# Tuning a minibinder against elongation factor Ts

Elongation factor Ts is the nucleotide exchange factor for EF-Tu in protein synthesis. The site addressed here combined charged helical surfaces with hydrophobic patches and neighbouring loops.

Target sequence: MIKVNLNDLKKLREATDAGVADCRQALEEANGKMEEAMKILRKKGIEKAAKKSEREVKAGRVFSYVHHTGRLGSLVSLACETDFVAKTEHFQNLGKELALHVASAKPASVEELLDQEYVRDPSKKISELIKETVGVLGENIQVVDFSFKSV

Starting binder, 73 residues: GPFDYEEAMDKLELRLAYEPLSDAEKQAILAKAKEYFAKQEELVARNPGDKKLRKQLVRMQPSMVRVMRLAAQ

Predicted starting complex, target first:
Amino acid sequence: MIKVNLNDLKKLREATDAGVADCRQALEEANGKMEEAMKILRKKGIEKAAKKSEREVKAGRVFSYVHHTGRLGSLVSLACETDFVAKTEHFQNLGKELALHVASAKPASVEELLDQEYVRDPSKKISELIKETVGVLGENIQVVDFSFKSV
Amino acid sequence: GPFDYEEAMDKLELRLAYEPLSDAEKQAILAKAKEYFAKQEELVARNPGDKKLRKQLVRMQPSMVRVMRLAAQ
């Protein structure tokens, strides 16, 4: 087992928001190479999120967006497992991003939303954005429903 | 320098992840983690312009979730 450098561990934690145990494992697997450890963490977070996808969601928040022109807006109902997670910055940022996306991309269903490209990083889908957040927070997160309006 | 509640909580998480702990020891660690989280919240409230303190609190939010789950195992 390669001894993990504590400074690298702290840097990886700060760069990724991933848990310290996961960061330690990722650095060990990457033989101390920071960029490889970050890739490992992202992949493992998505894989762990898939395993959590059937957990019951019983908390959450509604997020809204209104375009600065006033001509377009959306609501997104985003669920998670606990009230604590619903209050976290990571969950709130995800909800705000989803509301912005729904207003502009106007998906016809949750299934279509999940398959759409994320505009800030077209290399990933909305489903992957959600799974990354699940990987950081350790709770299942689901889009329950959404709506949008325009004039 | 000032006490680093984020680093202290990370150490508690590592203990829960790697050490063979009794239920009583896990509950003691959980209680300590909640104390560190509350202390960091207080630091942020007293220093609202300090972005470093707020970023530390934000990273401690998922840490608190992980500690709660590990202590319940």

The binder's first helix lay along target Arg13, Val20 and Arg24, while its third reached across target Phe84, Val85 and Glu89. All structures and binding outcomes here were computed, and none was measured. Every substitution was in the binder, made on the running best, initially the starting design.

## Trial 1: glutamate 6 to lysine, arginine 54 to valine, arginine 66 to valine, arginine 69 to asparagine

When these substitutions were introduced, predicted binding weakened. Lys6 put a positive charge beside target Arg13, formerly a salt-bridge partner. In helix 3, Val54 and Asn69 gave up bridges to target Glu89, Glu81 and Glu139, and Val66 lost a hydrogen bond to the target's Val136 backbone. Poorer charge pairing probably contributed.

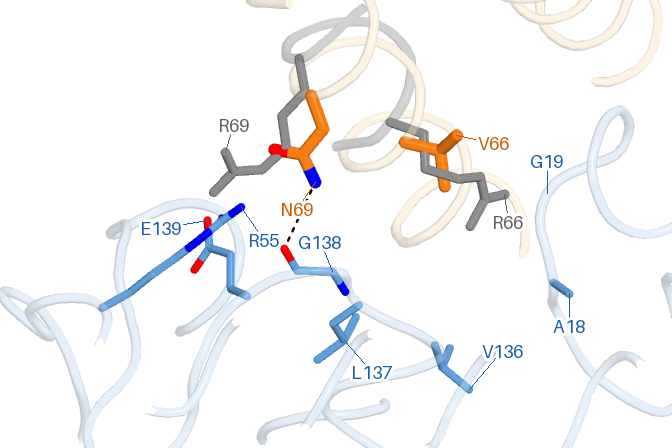
Arginine 69 to asparagine and arginine 66 to valine near target Gly19, Val136 and Glu139, with old side chains gray, new ones orange and target residues blue. Throughout, dashed lines are the polar contacts of just the one model drawn; the text goes by what most predictions agree on, which may be fewer bonds.

## Trial 2: leucine 14 to alanine, tyrosine 18 to valine

This variant's modelled interaction kept roughly the strength of the running best, which stayed in place. The smaller helix 1 side chains no longer rested against target Val20, Ala21 and Arg24. Either that packing mattered little, or new backbone hydrogen bonds involving target Arg13 and Asp17 compensated.

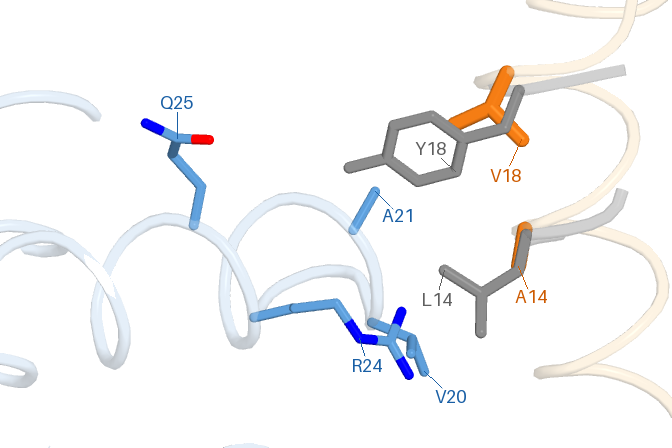
Leucine 14 to alanine and tyrosine 18 to valine near target Val20, Ala21 and Arg24.

## Trial 3: tyrosine 18 to aspartate, aspartate 23 to proline, valine 58 to glutamate, methionine 68 to arginine

Edited this way, the binder was expected to bind less strongly. Asp18 formed a salt bridge with target Arg24, Arg68 still touched target Phe84, and position 23 remained outside the interface. However, Glu58 brought negative charge against target Glu89, which lost its bridge to binder Arg54. That repulsion was one plausible cause.

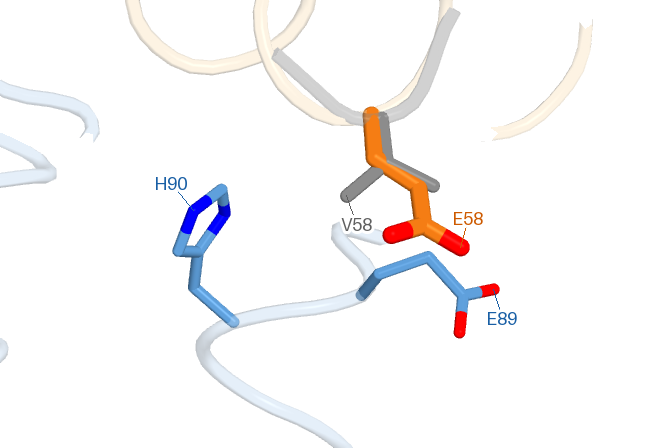
Valine 58 to glutamate near target Glu89 and His90.

## Trial 4: aspartate 4 to tryptophan, arginine 59 to aspartate

In this variant, the predicted bond was weaker than in the running best. Trp4, in the opening loop, abandoned a salt bridge to target Lys10. Position 59 exchanged packing against target Glu14 for a like charge near target Asp17, probably a poor match for that acidic patch.

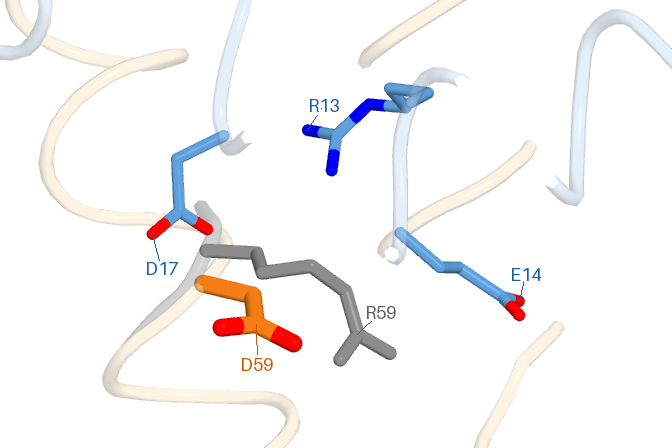
Arginine 59 to aspartate near target Arg13, Glu14 and Asp17.

## Trial 5: glutamate 6 to glutamine, arginine 59 to glutamine, glutamine 61 to asparagine, valine 65 to proline

For computed binding, this was a step backward. The variant could not be placed reliably, leaving its contacts unknown. Val65 had nestled against target Phe84 and Val85, and proline, lacking a backbone amide hydrogen, may have distorted helix 3 there.

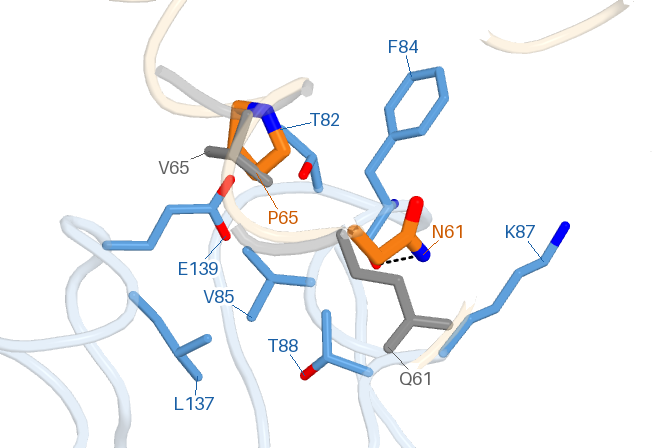
Valine 65 to proline and glutamine 61 to asparagine near target Phe84, Val85 and Thr88.

## Trial 6: aspartate 10 to tryptophan, arginine 66 to methionine

Introducing this pair weakened predicted binding. Trp10 lay against target Lys10, Arg13 and Val20, but Arg13 lost its salt bridges to binder positions 6 and 10. Met66 kept none of arginine's contacts. The added bulk apparently could not replace those polar interactions.

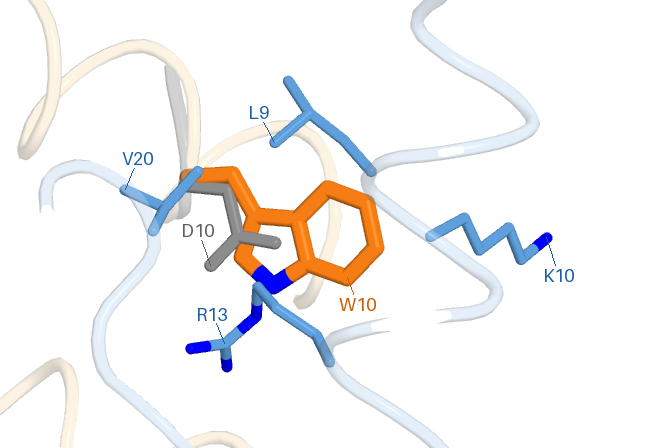
Aspartate 10 to tryptophan near target Lys10, Arg13 and Val20.

## Trial 7: glutamate 6 to tryptophan, leucine 12 to alanine, lysine 55 to arginine, proline 62 to glycine

The modelled interaction gained strength, and this variant became the running best. Trp6 traded the bridge to target Arg13 for packing against target Lys10 and Glu14, whose side-chain carbons can support an aromatic ring. Binder Ala12 made no steady contact, and binder Arg55 only grazed target Glu14.

Gly62 lost most of proline's contact with target His90, Val136 and Leu137, but removing a proline may have relaxed helix 3. New salt bridges joined binder Glu7 to target Lys10 and binder Arg59 to target Asp17. No single substitution could be credited.

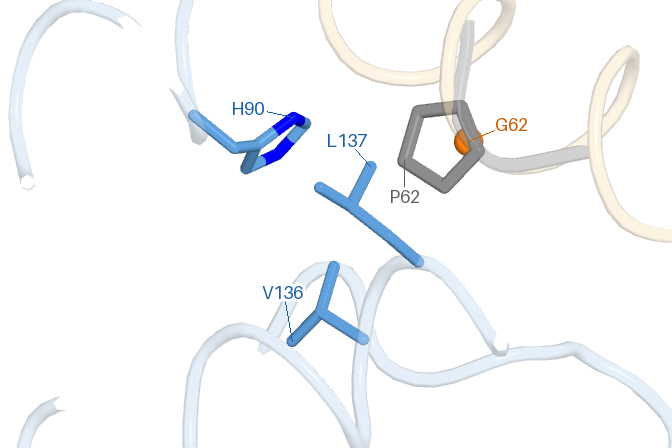
Proline 62 to glycine near target His90, Val136 and Leu137.

## Trial 8: arginine 59 to aspartate, arginine 66 to methionine

With these substitutions, the binder was expected to bind far less strongly. No dependable complex emerged. Arg59 had paired with target Asp17 and Arg66 had hydrogen-bonded to the target's Val136 backbone, so helix 3 probably lost important anchors.

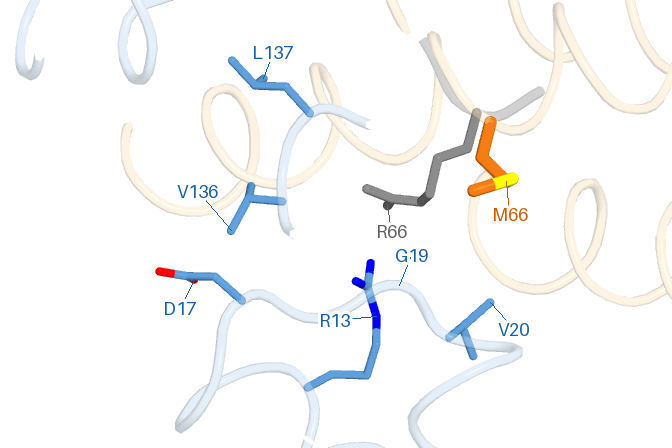
Arginine 66 to methionine near target Arg13, Gly19 and Val136.

## Trial 9: glutamate 7 to aspartate, glutamine 61 to histidine

Here the predicted bond was far weaker than in the running best. The shorter Asp7 no longer reached target Lys10. His61 stayed against target Thr88 but lost the hydrogen bond to the target's Glu89 backbone, and binder Val65 slipped off target Val85. Reach and geometry seemed to matter alongside charge.

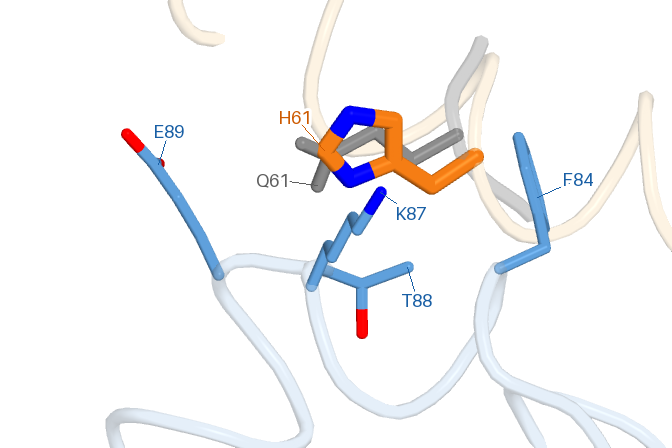
Glutamine 61 to histidine near target Thr88 and Glu89.

## Trial 10: alanine 17 to leucine, valine 58 to glutamate, methionine 64 to tryptophan, arginine 69 to glutamate

In computed binding, this was a large step backward. The binder's placement became uncertain. In the earlier arrangement, Glu58 would have faced target Glu89, and Glu69 would have reversed the charge that paired with target Glu81, suggesting repulsion at both spots.

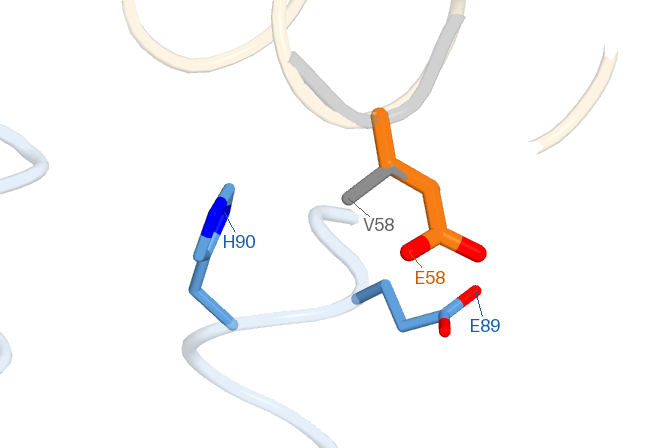
Valine 58 to glutamate near target Glu89 and His90, with the variant laid onto the earlier design's pose.

## Trial 11: glutamate 7 to alanine, proline 20 to asparagine, alanine 28 to glutamine, glutamate 35 to arginine

When these entered the running best, predicted binding weakened sharply. No trustworthy arrangement was found. Only Glu7 had steadily touched the target, so losing its bridge to target Lys10 was a suspect, although the loop and helix 2 substitutions could have disturbed the fold.

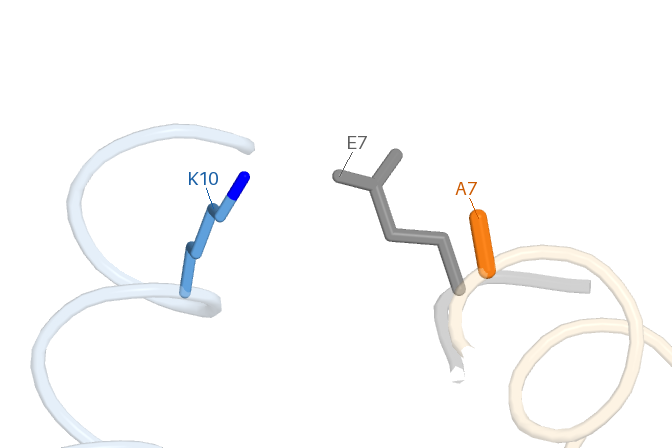
Glutamate 7 to alanine near target Lys10.

## Trial 12: aspartate 10 to glutamate, serine 63 to lysine

The modelled interaction lost much of its strength. The new contacts could not be determined, but both original residues had held target Arg13, Asp10 by a salt bridge and Ser63 by a hydrogen bond. A long, positive lysine may have crowded and repelled it.

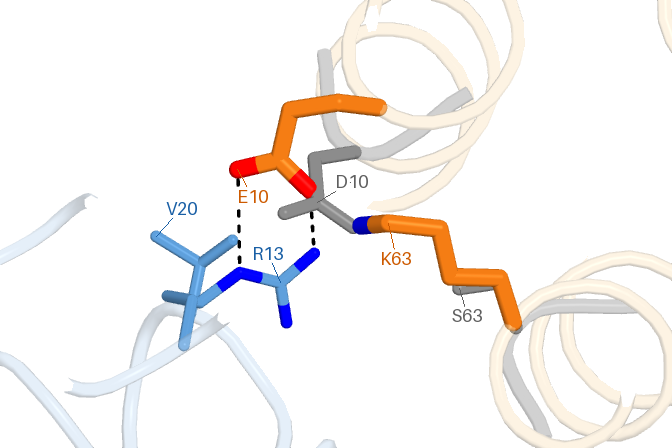
Aspartate 10 to glutamate and serine 63 to lysine near target Arg13 and Val20.

## Trial 13: aspartate 10 to tyrosine, leucine 14 to tyrosine, methionine 64 to phenylalanine, valine 65 to leucine

So edited, the binder was predicted to bind less strongly. Phe64 and Leu65 maintained contact with target Phe84, while Tyr14 kept target Val20 but lost Ala21. Tyr10 could not form aspartate's salt bridge with target Arg13, a possible cause, and binder Trp6 shifted away from target Lys10 and Glu14.

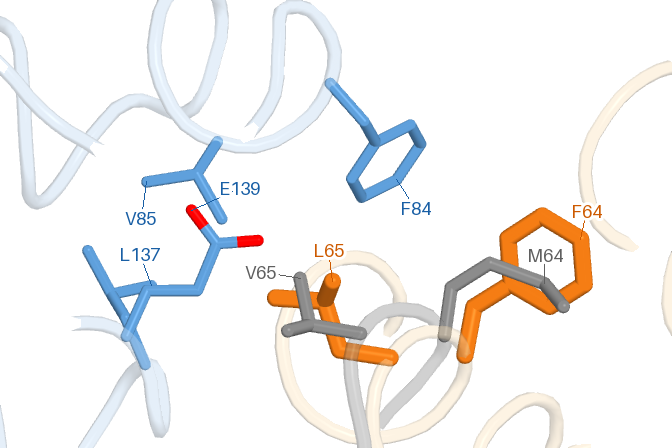
Valine 65 to leucine and methionine 64 to phenylalanine near target Phe84, Val85 and Leu137.

## Trial 14: glutamate 13 to leucine, arginine 54 to histidine, glutamine 61 to serine, arginine 66 to valine

This variant's computed bond was much weaker than the running best's. It had no reliable docking position. Binder Glu13 had leaned on target Val20, and the shorter helix 3 replacements probably could not preserve the polar links to target Glu89 and Val136.

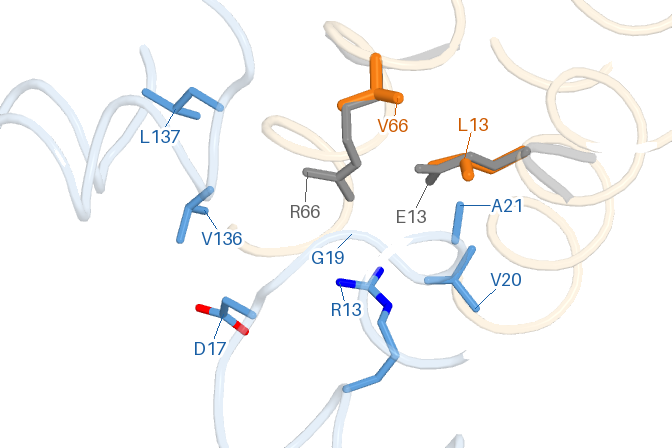
Arginine 66 to valine and glutamate 13 to leucine near target Gly19, Val20 and Val136, with the variant laid onto the earlier design's pose.

## Trial 15: tyrosine 18 to aspartate, valine 67 to isoleucine

For predicted binding, this pair was an improvement and became the running best. Asp18 replaced tyrosine's packing against target Arg24 with a salt bridge, while position 67 made no steady contact before or after. The bridge was a plausible contributor, perhaps masked in trial 3, though an indirect effect of Ile67 remained possible.

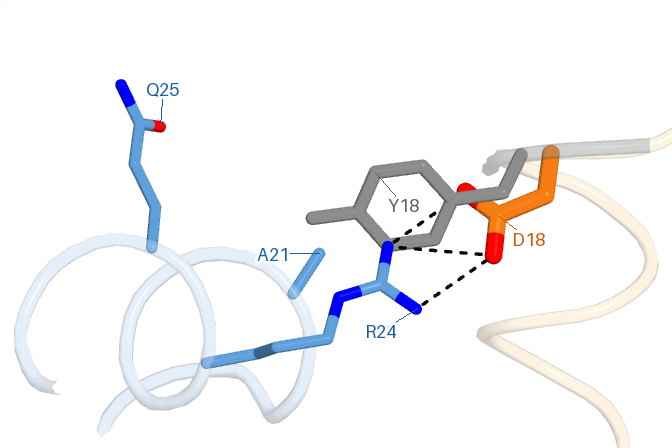
Tyrosine 18 to aspartate near target Ala21, Arg24 and Gln25.

## Trial 16: aspartate 10 to glutamate, glutamate 13 to methionine, valine 65 to isoleucine, arginine 66 to lysine

Introducing these substitutions greatly weakened predicted binding. The complex was too uncertain for contacts to explain why. Three changes were conservative, hinting that exact shape mattered around target Arg13, Phe84 or Val136.

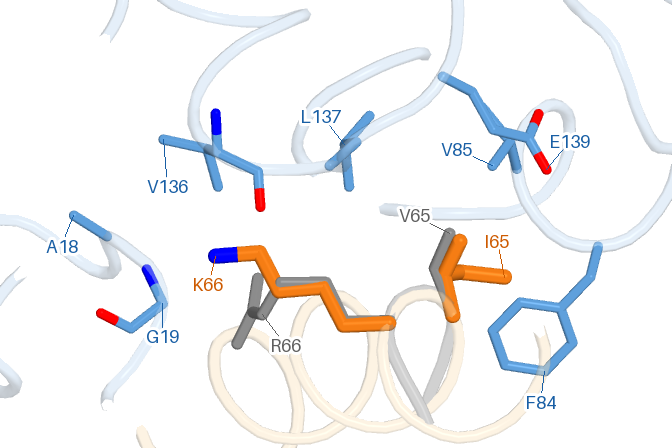
Valine 65 to isoleucine and arginine 66 to lysine near target Phe84, Val85 and Val136, with the variant laid onto the earlier design's pose.

## The final design

The overall best came from trial 15 and also carried the four substitutions from trial 7. Its modelled interface was confident, and its predicted binding was far better than the starting design's.

Final sequence: GPFDYWEAMDKAELRLADEPLSDAEKQAILAKAKEYFAKQEELVARNPGDKKLRRQLVRMQGSMVRIMRLAAQ

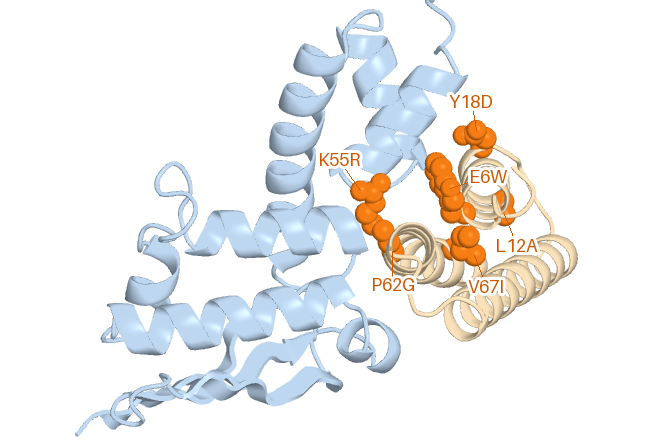
The final complex, with the target pale blue, the binder pale orange and side chains that differ from the start as orange spheres.

## What this target wants from a binder

On helix 1, the predictions favored acids facing the target's basic residues: Glu7 for Lys10, Asp10 for Arg13 and Asp18 for Arg24. Binder Trp6 added aromatic packing, while Leu14 appeared replaceable.

On helix 3, they favored hydrophobic Met64, Val65 and Met68 around target Phe84, joined by Phe37 from helix 2. Binder Arg59 and Arg69 paired with target Asp17 and Glu81, and binder Gln61, Ser63 and Arg66 supplied hydrogen bonds.

The predictions disfavored acids at binder positions 58, 59 and 69, lysine beside target Arg13, proline within helix 3, and replacing binder Glu7, Asp10, Gln61 or Arg66. Because substitutions always came in groups, each preference remained an inference.